# Tuning a nanobody against translation initiation factor IF-3

The target is translation initiation factor IF-3 from an unclassified member of the Enterobacteriaceae, possibly just one domain of it. The site spans two helices and an adjoining loop.

Target sequence: MNNLKLSKVRLNNENGKLIGIFSLNEALLKSEELNLDLVEINSNTTPPICKLMNYGKFLYKKKRIIKKKNNKILQIKEIKFRPVTNNNDYIIKTKKIIKFLKNGNKTKITIKFKGRETIHKNLGENILERIKKNICDNLKIAIIESFSKKLENQQLLMILAPKNNSI

Starting nanobody: QVQLQESGGGLVQAGGSLRLSCAASGNDPDEDFMGWYRQAPGKEREFVAAILENKWTFYADSVKGRFTISRDNAKNTVYLQMNSLKPEDTAVYYCASDIEFYWGQGTQVTVSS

Structure prediction before any mutation:
């Protein structure tokens, strides 16, 4: 068993019909292709259940029925870095990560390597460690839900979950 | 572009109070992330407190309840009110902007027993 099986999601389309079981990366690609948001509906199942939807439109339509304190709909946001990232890009993207987390979104942080950049794996790891230190250790606004141990598909990944219902 | 000037450090007795100030220029106070860090001799620089867009404040566990970060956007100045000071708070205190990218020169705080 490898760790990719634990990253699978049950993906429903906009109408609630099951499309299939995909890796989280495949589900995010499908959401990008359809210009929809990937929303985790139920994290207590294995695999977790996610749905493709326009989340802003969903909230607008649901406004009159949402008086329940159900805060379990989590949009997964993605922020991408290159292994060689200048300081201004790092600052802008890290502020976005903080805002996503404070707004209740899980945030996927991806270090994308192109071609021979893979020789700089350590630079990508340093970015993830820097983000971990600032966001998880210093600010304490998130926990690490998933963290890549190896370079797969020329990427390193870290998924942060907000501490809104911290244990 | 961003310039930070700390002031307000000094010598104080244990249990006393100080207020540090960080005058900023070149930043956007509506979008910035300002913070305070400190470094004791022979130790690594450590996080103390931060404020994001006047909305969220963050504190290291060692200073919660004793220190308060605040800002005055009209003066473009960030403050650190330090109460109930202990000898362990002795350090050079640095103002930082934009997630440790811009730093001030530091101001010494010494807490005597």
């Amino acid at each position: 068993m490898n760790n990719l099986k634990l990253s699978k999601v049950r993906l429903n389309n906009e109408n609630g019909k099951l499309i299939g079981i995909f890796s989280l990366n495949e589900a995010l690609l499908k959401s990008e292709e359809l210009n929809l948001d990937l929303v985790e509906i139920n994290s207590n199942t294995t695999p977790p259940i996610c749905k493709l939807m326009n989340y802003g439109k969903f909230l607008y339509k649901k406004k009159r029925i949402i008086k329940k304190k159900n805060n379990k709909i989590l949009q997964i946001k993605e922020i991408k870095f290159r292994p060689v990232t200048n300081n201004n890009d790092y600052i802008i993207k890290t502020k976005k990560i903080i805002k996503f987390l404070k707004n209740g979104n899980k945030t996927k942080i991806t270090i994308k390597f192109k071609g021979r950049e893979t020789i700089h794996k350590n630079l990508g790891e340093n970015i993830l460690e820097r983000i971990k230190k600032n966001i998880c250790d210093n600010l304490k606004i998130a926990i690490i839900e998933s963290f890549s141990k190896k370079l797969e598909n020329q990427q390193l990944l870290m998924i942060l979950a907000p501490k809104n219902n911290s244990i | 572009q961003v310039q930070l000037q700390e002031s307000g450090g000094g010598l104080v007795q244990a249990g006393g109070s100080l207020r540090l100030s960080c005058a900023a220029s070149g930043n956007d106070p509506d979008e910035d992330f300002m913070g305070w860090y400190r470094q004791a001799p022979g130790k690594e620089r450590e996080f103390v407190a931060a404020i994001l867009e006047n909305k969220w404040t963050f504190y290291a566990d060692s200073v919660k309840g004793r220190f308060t970060i605040s800002r005055d956007n009209a003066k473009n100045t960030v403050y650190l009110q330090m109460n109930s000071l202990k000898p362990e708070d002795t350090a050079v205190y640095y103002c930082a902007s934009d997630i440790e990218f811009y730093w001030g020169q530091g101001t010494q705080v010494t807490v005597s027993s």

Numbering runs sequentially along each chain, without an antibody scheme. Nothing here is measured: structures and outcomes alike are computed predictions.

Initially, the nanobody's F33, F47 and F58 lie against a patch formed by target I98, N138, L139 and I141, while its CDR3 reaches target N87, I91, T94 and N134. Its acidic residues pair with target K95, K99 and K140. Each step mutates the baseline, the best nanobody so far.

## 1. E31W, I99Q, F101W

With E31W, I99Q and F101W, predicted binding is far worse than the baseline's. E31 in CDR1 loses the charge that pairs with target K99, while CDR3 gains polarity at 99 and bulk at 101. No reliable pose emerges, so the cause is unresolved.

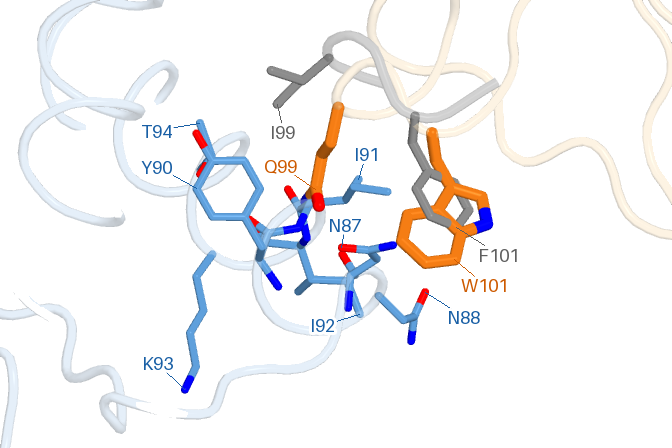
I99Q and F101W overlaid on the earlier pose near target N87, I91 and T94, with old side chains gray, new ones orange and target residues blue. These views use one predicted model apiece and draw its polar contacts as dashes; only those that persist from model to model count as bonds in the text.

## 2. W56E, D98K, F101Q

W56E, D98K and F101Q bring essentially no predicted change. In CDR2, E56 replaces packing against target K102 with a salt bridge, and Q101 adds a hydrogen bond to target N87. However, K98 cannot pair with target K95, and E53 loses target K99. Gains and losses may cancel, and the baseline stays.

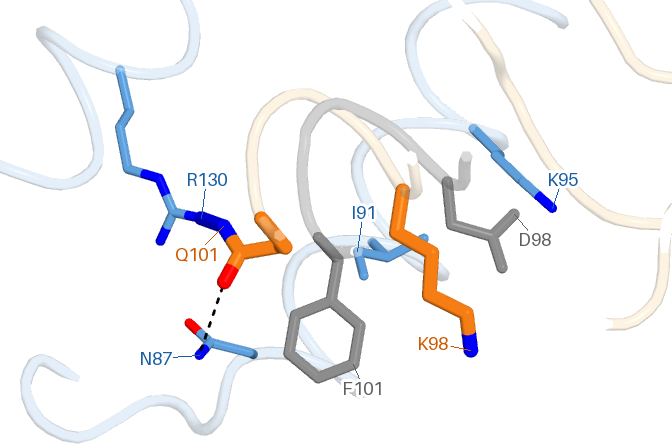
F101Q and D98K beside target N87, I91 and K95.

## 3. F58M, I99V, F101V

The F58M, I99V, F101V variant is expected to bind less strongly. It removes the rings resting on target L139 and I141 and on target N87 and I91, and shortens the side chain against target T94. Thinner packing could be responsible, but the pose is too uncertain to tell.

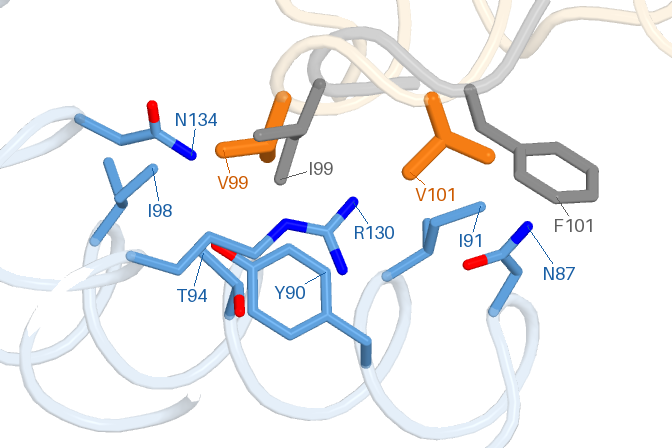
I99V and F101V near target N87, I91, T94 and N134.

## 4. E31D, F33I, W56D

For E31D, F33I and W56D, the computed verdict is neutral. D31 keeps the backbone hydrogen bond to target K95 but loses target K99, and I33 only grazes the surface where phenylalanine covered target I98 and L139. D56's salt bridge and L52's new packing, both with target K102, may compensate. Nothing is carried forward.

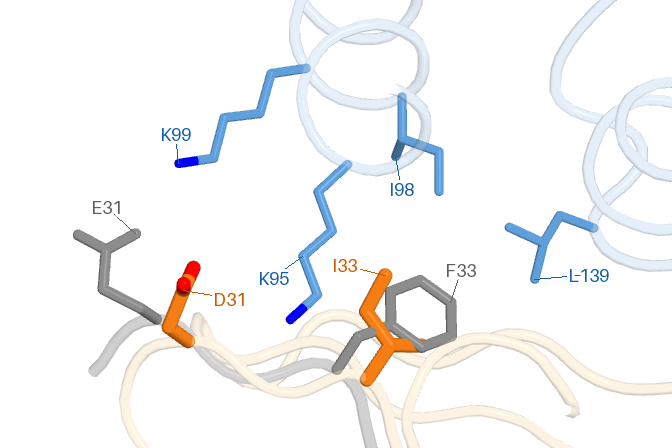
F33I and E31D near target K95, I98, K99 and L139.

## 5. E53R, F101L

E53R with F101L sharply weakens predicted affinity. Arginine puts a positive charge where CDR2 paired with target K99, while leucine replaces the ring against target N87 and I91. Repulsion is plausible, though the model cannot place this variant with confidence.

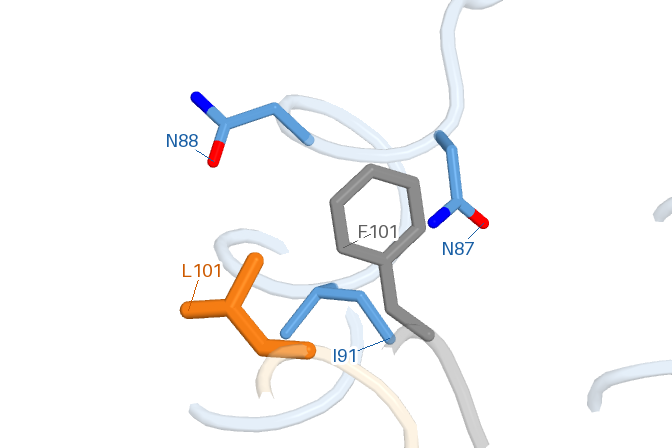
F101L beside target N87, N88 and I91.

## 6. F33Y, F101V

After F33Y and F101V, the target is predicted to be bound far better, making this the new baseline. Y33 retains the packing on target I98 and L139. V101 keeps target N87 and I91 and adds Y90, which the binder's I99 now reaches too.

A compact valine may let CDR3 settle closer to the helix. Yet it also appears in step 3's weaker variant, so its surroundings seem to matter, and neither mutation earns sole credit.

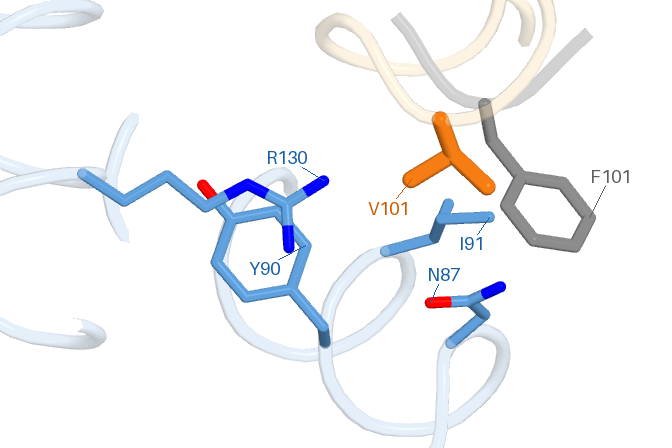
F101V among target N87, Y90, I91 and R130.

## 7. N54D, W56D, F58Y

N54D, W56D and F58Y give a predicted improvement and are all kept. Position 54, previously without a steady partner, forms a salt bridge with target K102, as does D56 in place of tryptophan's packing. Y58 hydrogen-bonds to the same lysine while still covering target L139 and I141.

Surrounding that positive charge with oxygen atoms apparently outweighs two losses: E53's bridge to target K99 and I99's contact with target N134.

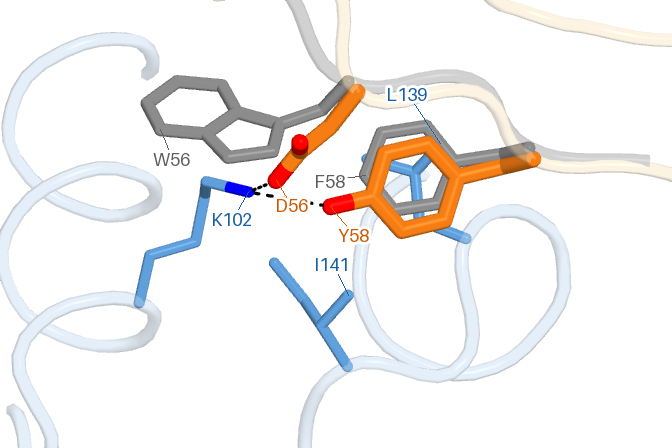
F58Y and W56D with target K102, L139 and I141.

## 8. Y33L, Y58E, V101M

The Y33L, Y58E, V101M variant is modelled as binding far less strongly, with no dependable pose. Both tyrosines disappear, along with their hydroxyl bonds to target N134 and K102, and a longer chain replaces the valine at target Y90. Glutamate also seems a poor cover for hydrophobic target L139 and I141.

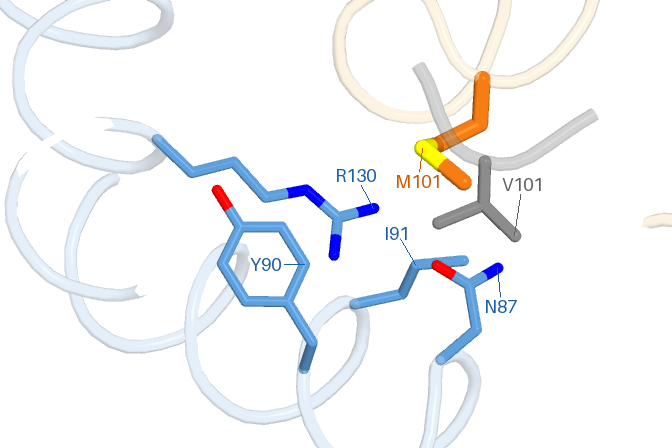
V101M near target N87, Y90, I91 and R130.

## 9. E53D, I99L

Looking at E53D and I99L, the prediction is a draw, so the baseline holds. Position 53 goes from brushing target K99 to having no steady partner. L99 trades target Y90 and K95 for I98, keeps T94, and makes a backbone hydrogen bond to target N134. The binder's E100 switches from target N134 to a salt bridge with K133, but D54 loses target K102, perhaps offsetting the gains.

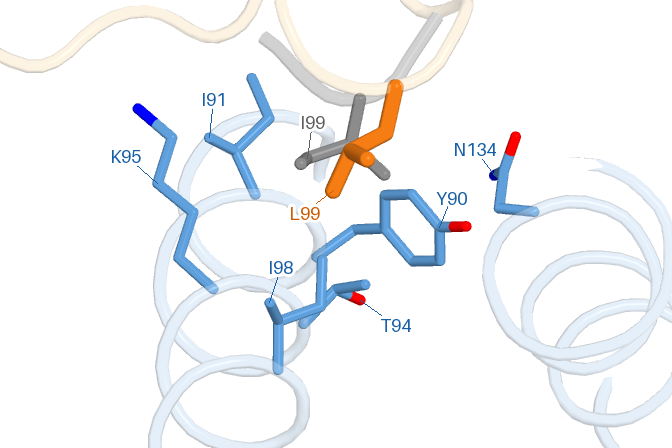
I99L among target Y90, T94, I98 and N134.

## 10. E31D, E53D, D98N

E31D, E53D and D98N leave predicted affinity about where it is. N98 still touches target I91 but gives up the salt bridge to target K95, which the binder's D31 and D32 now engage. D53 likewise takes over from D54 at target K102. Both lysines simply change partners, which may explain the tie, and the baseline is retained.

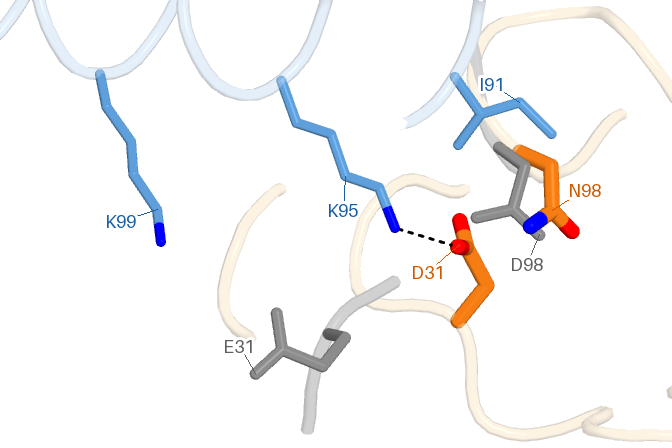
D98N and E31D near target I91, K95 and K99.

## 11. Y33D, D54T, Y102R

Following Y33D, D54T and Y102R, binding is expected to be far worse. Aspartate replaces the ring on hydrophobic target I98 and L139, threonine removes a charge from target K102, and arginine replaces a CDR3 tyrosine that only skims target I91. Each could hurt, and no trustworthy pose separates them.

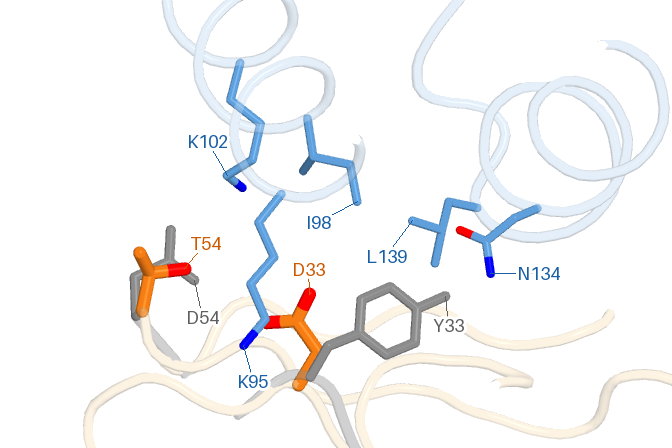
Y33D and D54T overlaid on the earlier pose near target I98, K102 and L139.

## 12. Y33N, L52F

Y33N with L52F is a large predicted regression, again without a credible pose. Asparagine can hydrogen-bond but offers little surface for target I98 and L139. Phenylalanine, meanwhile, may crowd the spot where CDR2's L52 meets target K102.

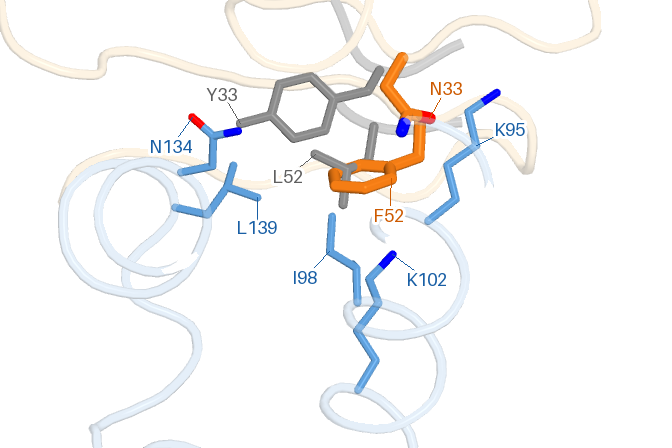
L52F and Y33N near target I98, K102 and L139.

## 13. P29I, D98N, I99L

The P29I, D98N, I99L variant is predicted to bind more strongly and becomes the baseline. N98 stays against target I91 while D32 takes over the bridge to target K95. L99 moves from target Y90, T94 and K95 to N134, adding a backbone hydrogen bond. E100 leaves target N134 for K133, and framework F47 gains packing on target L139.

D98N and I99L each appear in an earlier tie, so the benefit may lie in combining them or in keeping D54's bridge. Position 29 in CDR1 has no steady contact either way, though removing proline could alter the loop.

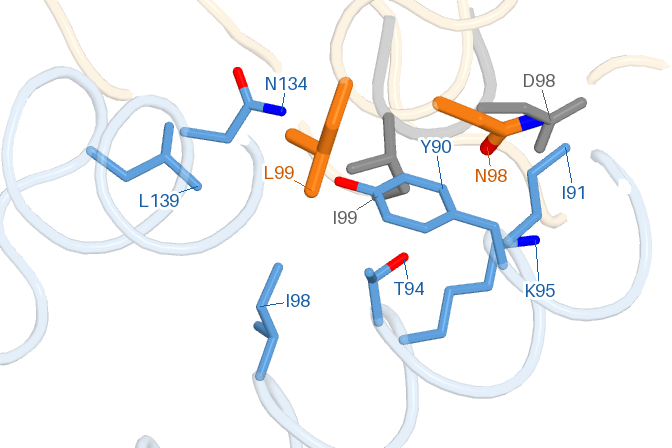
I99L and D98N near target I91, K95 and N134.

## 14. Y33F, L52I, Y58N

For Y33F, L52I and Y58N, the computed verdict is strongly unfavorable. F33 packs on target K95 and I98 just as tyrosine does, and I52 firms up a marginal contact with target I98. N58 keeps target L139 but loses I141 and the hydrogen bond to K102, and D54's bridge to that lysine also goes. These losses suggest position 58, although it is not isolated.

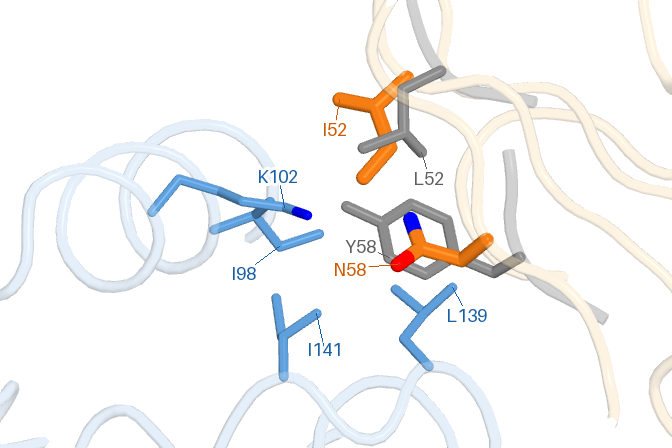
Y58N and L52I with target I98, K102, L139 and I141.

## 15. D54G, D56Y, N98D

D54G, D56Y and N98D greatly weaken predicted affinity. Both salt bridges to target K102 vanish: G54 has no steady contact and Y56 hardly reaches the lysine. D98 touches target I91 without recovering its bridge to K95. The binder's E31 and L99 also lose their backbone bonds to target K95 and N134, and new packing by L52 and L99 apparently cannot compensate.

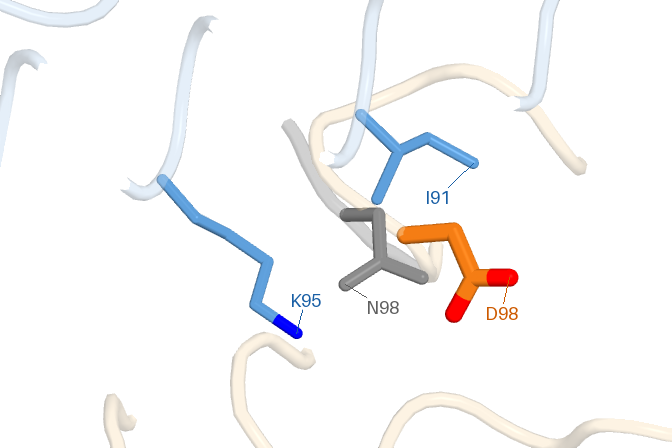
N98D beside target I91 and K95.

## 16. D56Q, V101L

With D56Q and V101L, the target is expected to be bound less well. Q56 reduces a salt bridge with target K102 to a hydrogen bond, and L101 keeps target N87 and I91 but loses Y90. L99 picks up target T94, while D32 and F47 lose target K95 and L139, respectively. Lost charge and a poorer CDR3 fit may both contribute.

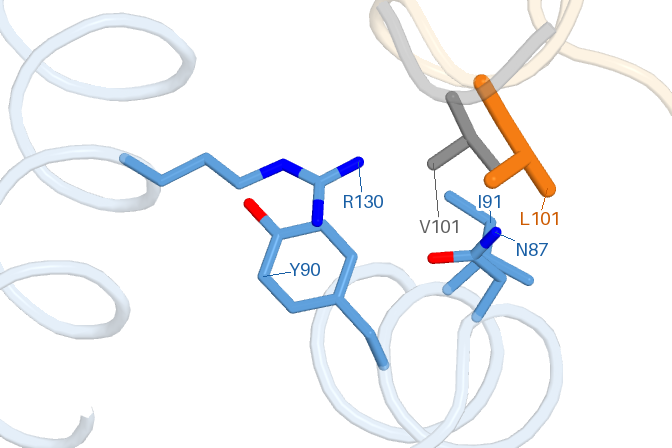
V101L near target N87, Y90, I91 and R130.

## The best design

The step 13 design is best overall, with a confidently modelled interface and far better predicted binding than the start. It carries P29I, F33Y, N54D, W56D, F58Y, D98N, I99L and F101V.

Final nanobody: QVQLQESGGGLVQAGGSLRLSCAASGNDIDEDYMGWYRQAPGKEREFVAAILEDKDTYYADSVKGRFTISRDNAKNTVYLQMNSLKPEDTAVYYCASNLEVYWGQGTQVTVSS

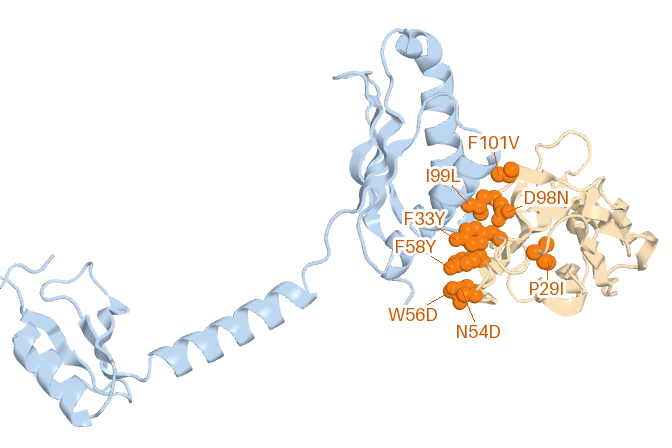
The final complex, with the target pale blue, the binder pale orange and side chains differing from the start as orange spheres.

## What this target wants

The predictions favor acidic partners for the target's lysines: binder D54 and D56 at K102, D32 at K95, E100 at K133 and D61 at K140. A bridge to target K99 appears dispensable.

For packing, they favor tyrosine at binder position 33 over target K95 and I98, and at 58, where the ring covers target L139 and I141 and the hydroxyl reaches K102. The binder's F47 supports this patch. In CDR3, they favor compact V101 against target N87, Y90 and I91, with N98 on target I91 and L99 on target N134.

They argue against stripping charge from binder positions 54 and 56, placing small polar residues at 33 or 58, or enlarging V101. Because every step combines mutations, these preferences describe combinations more securely than single residues.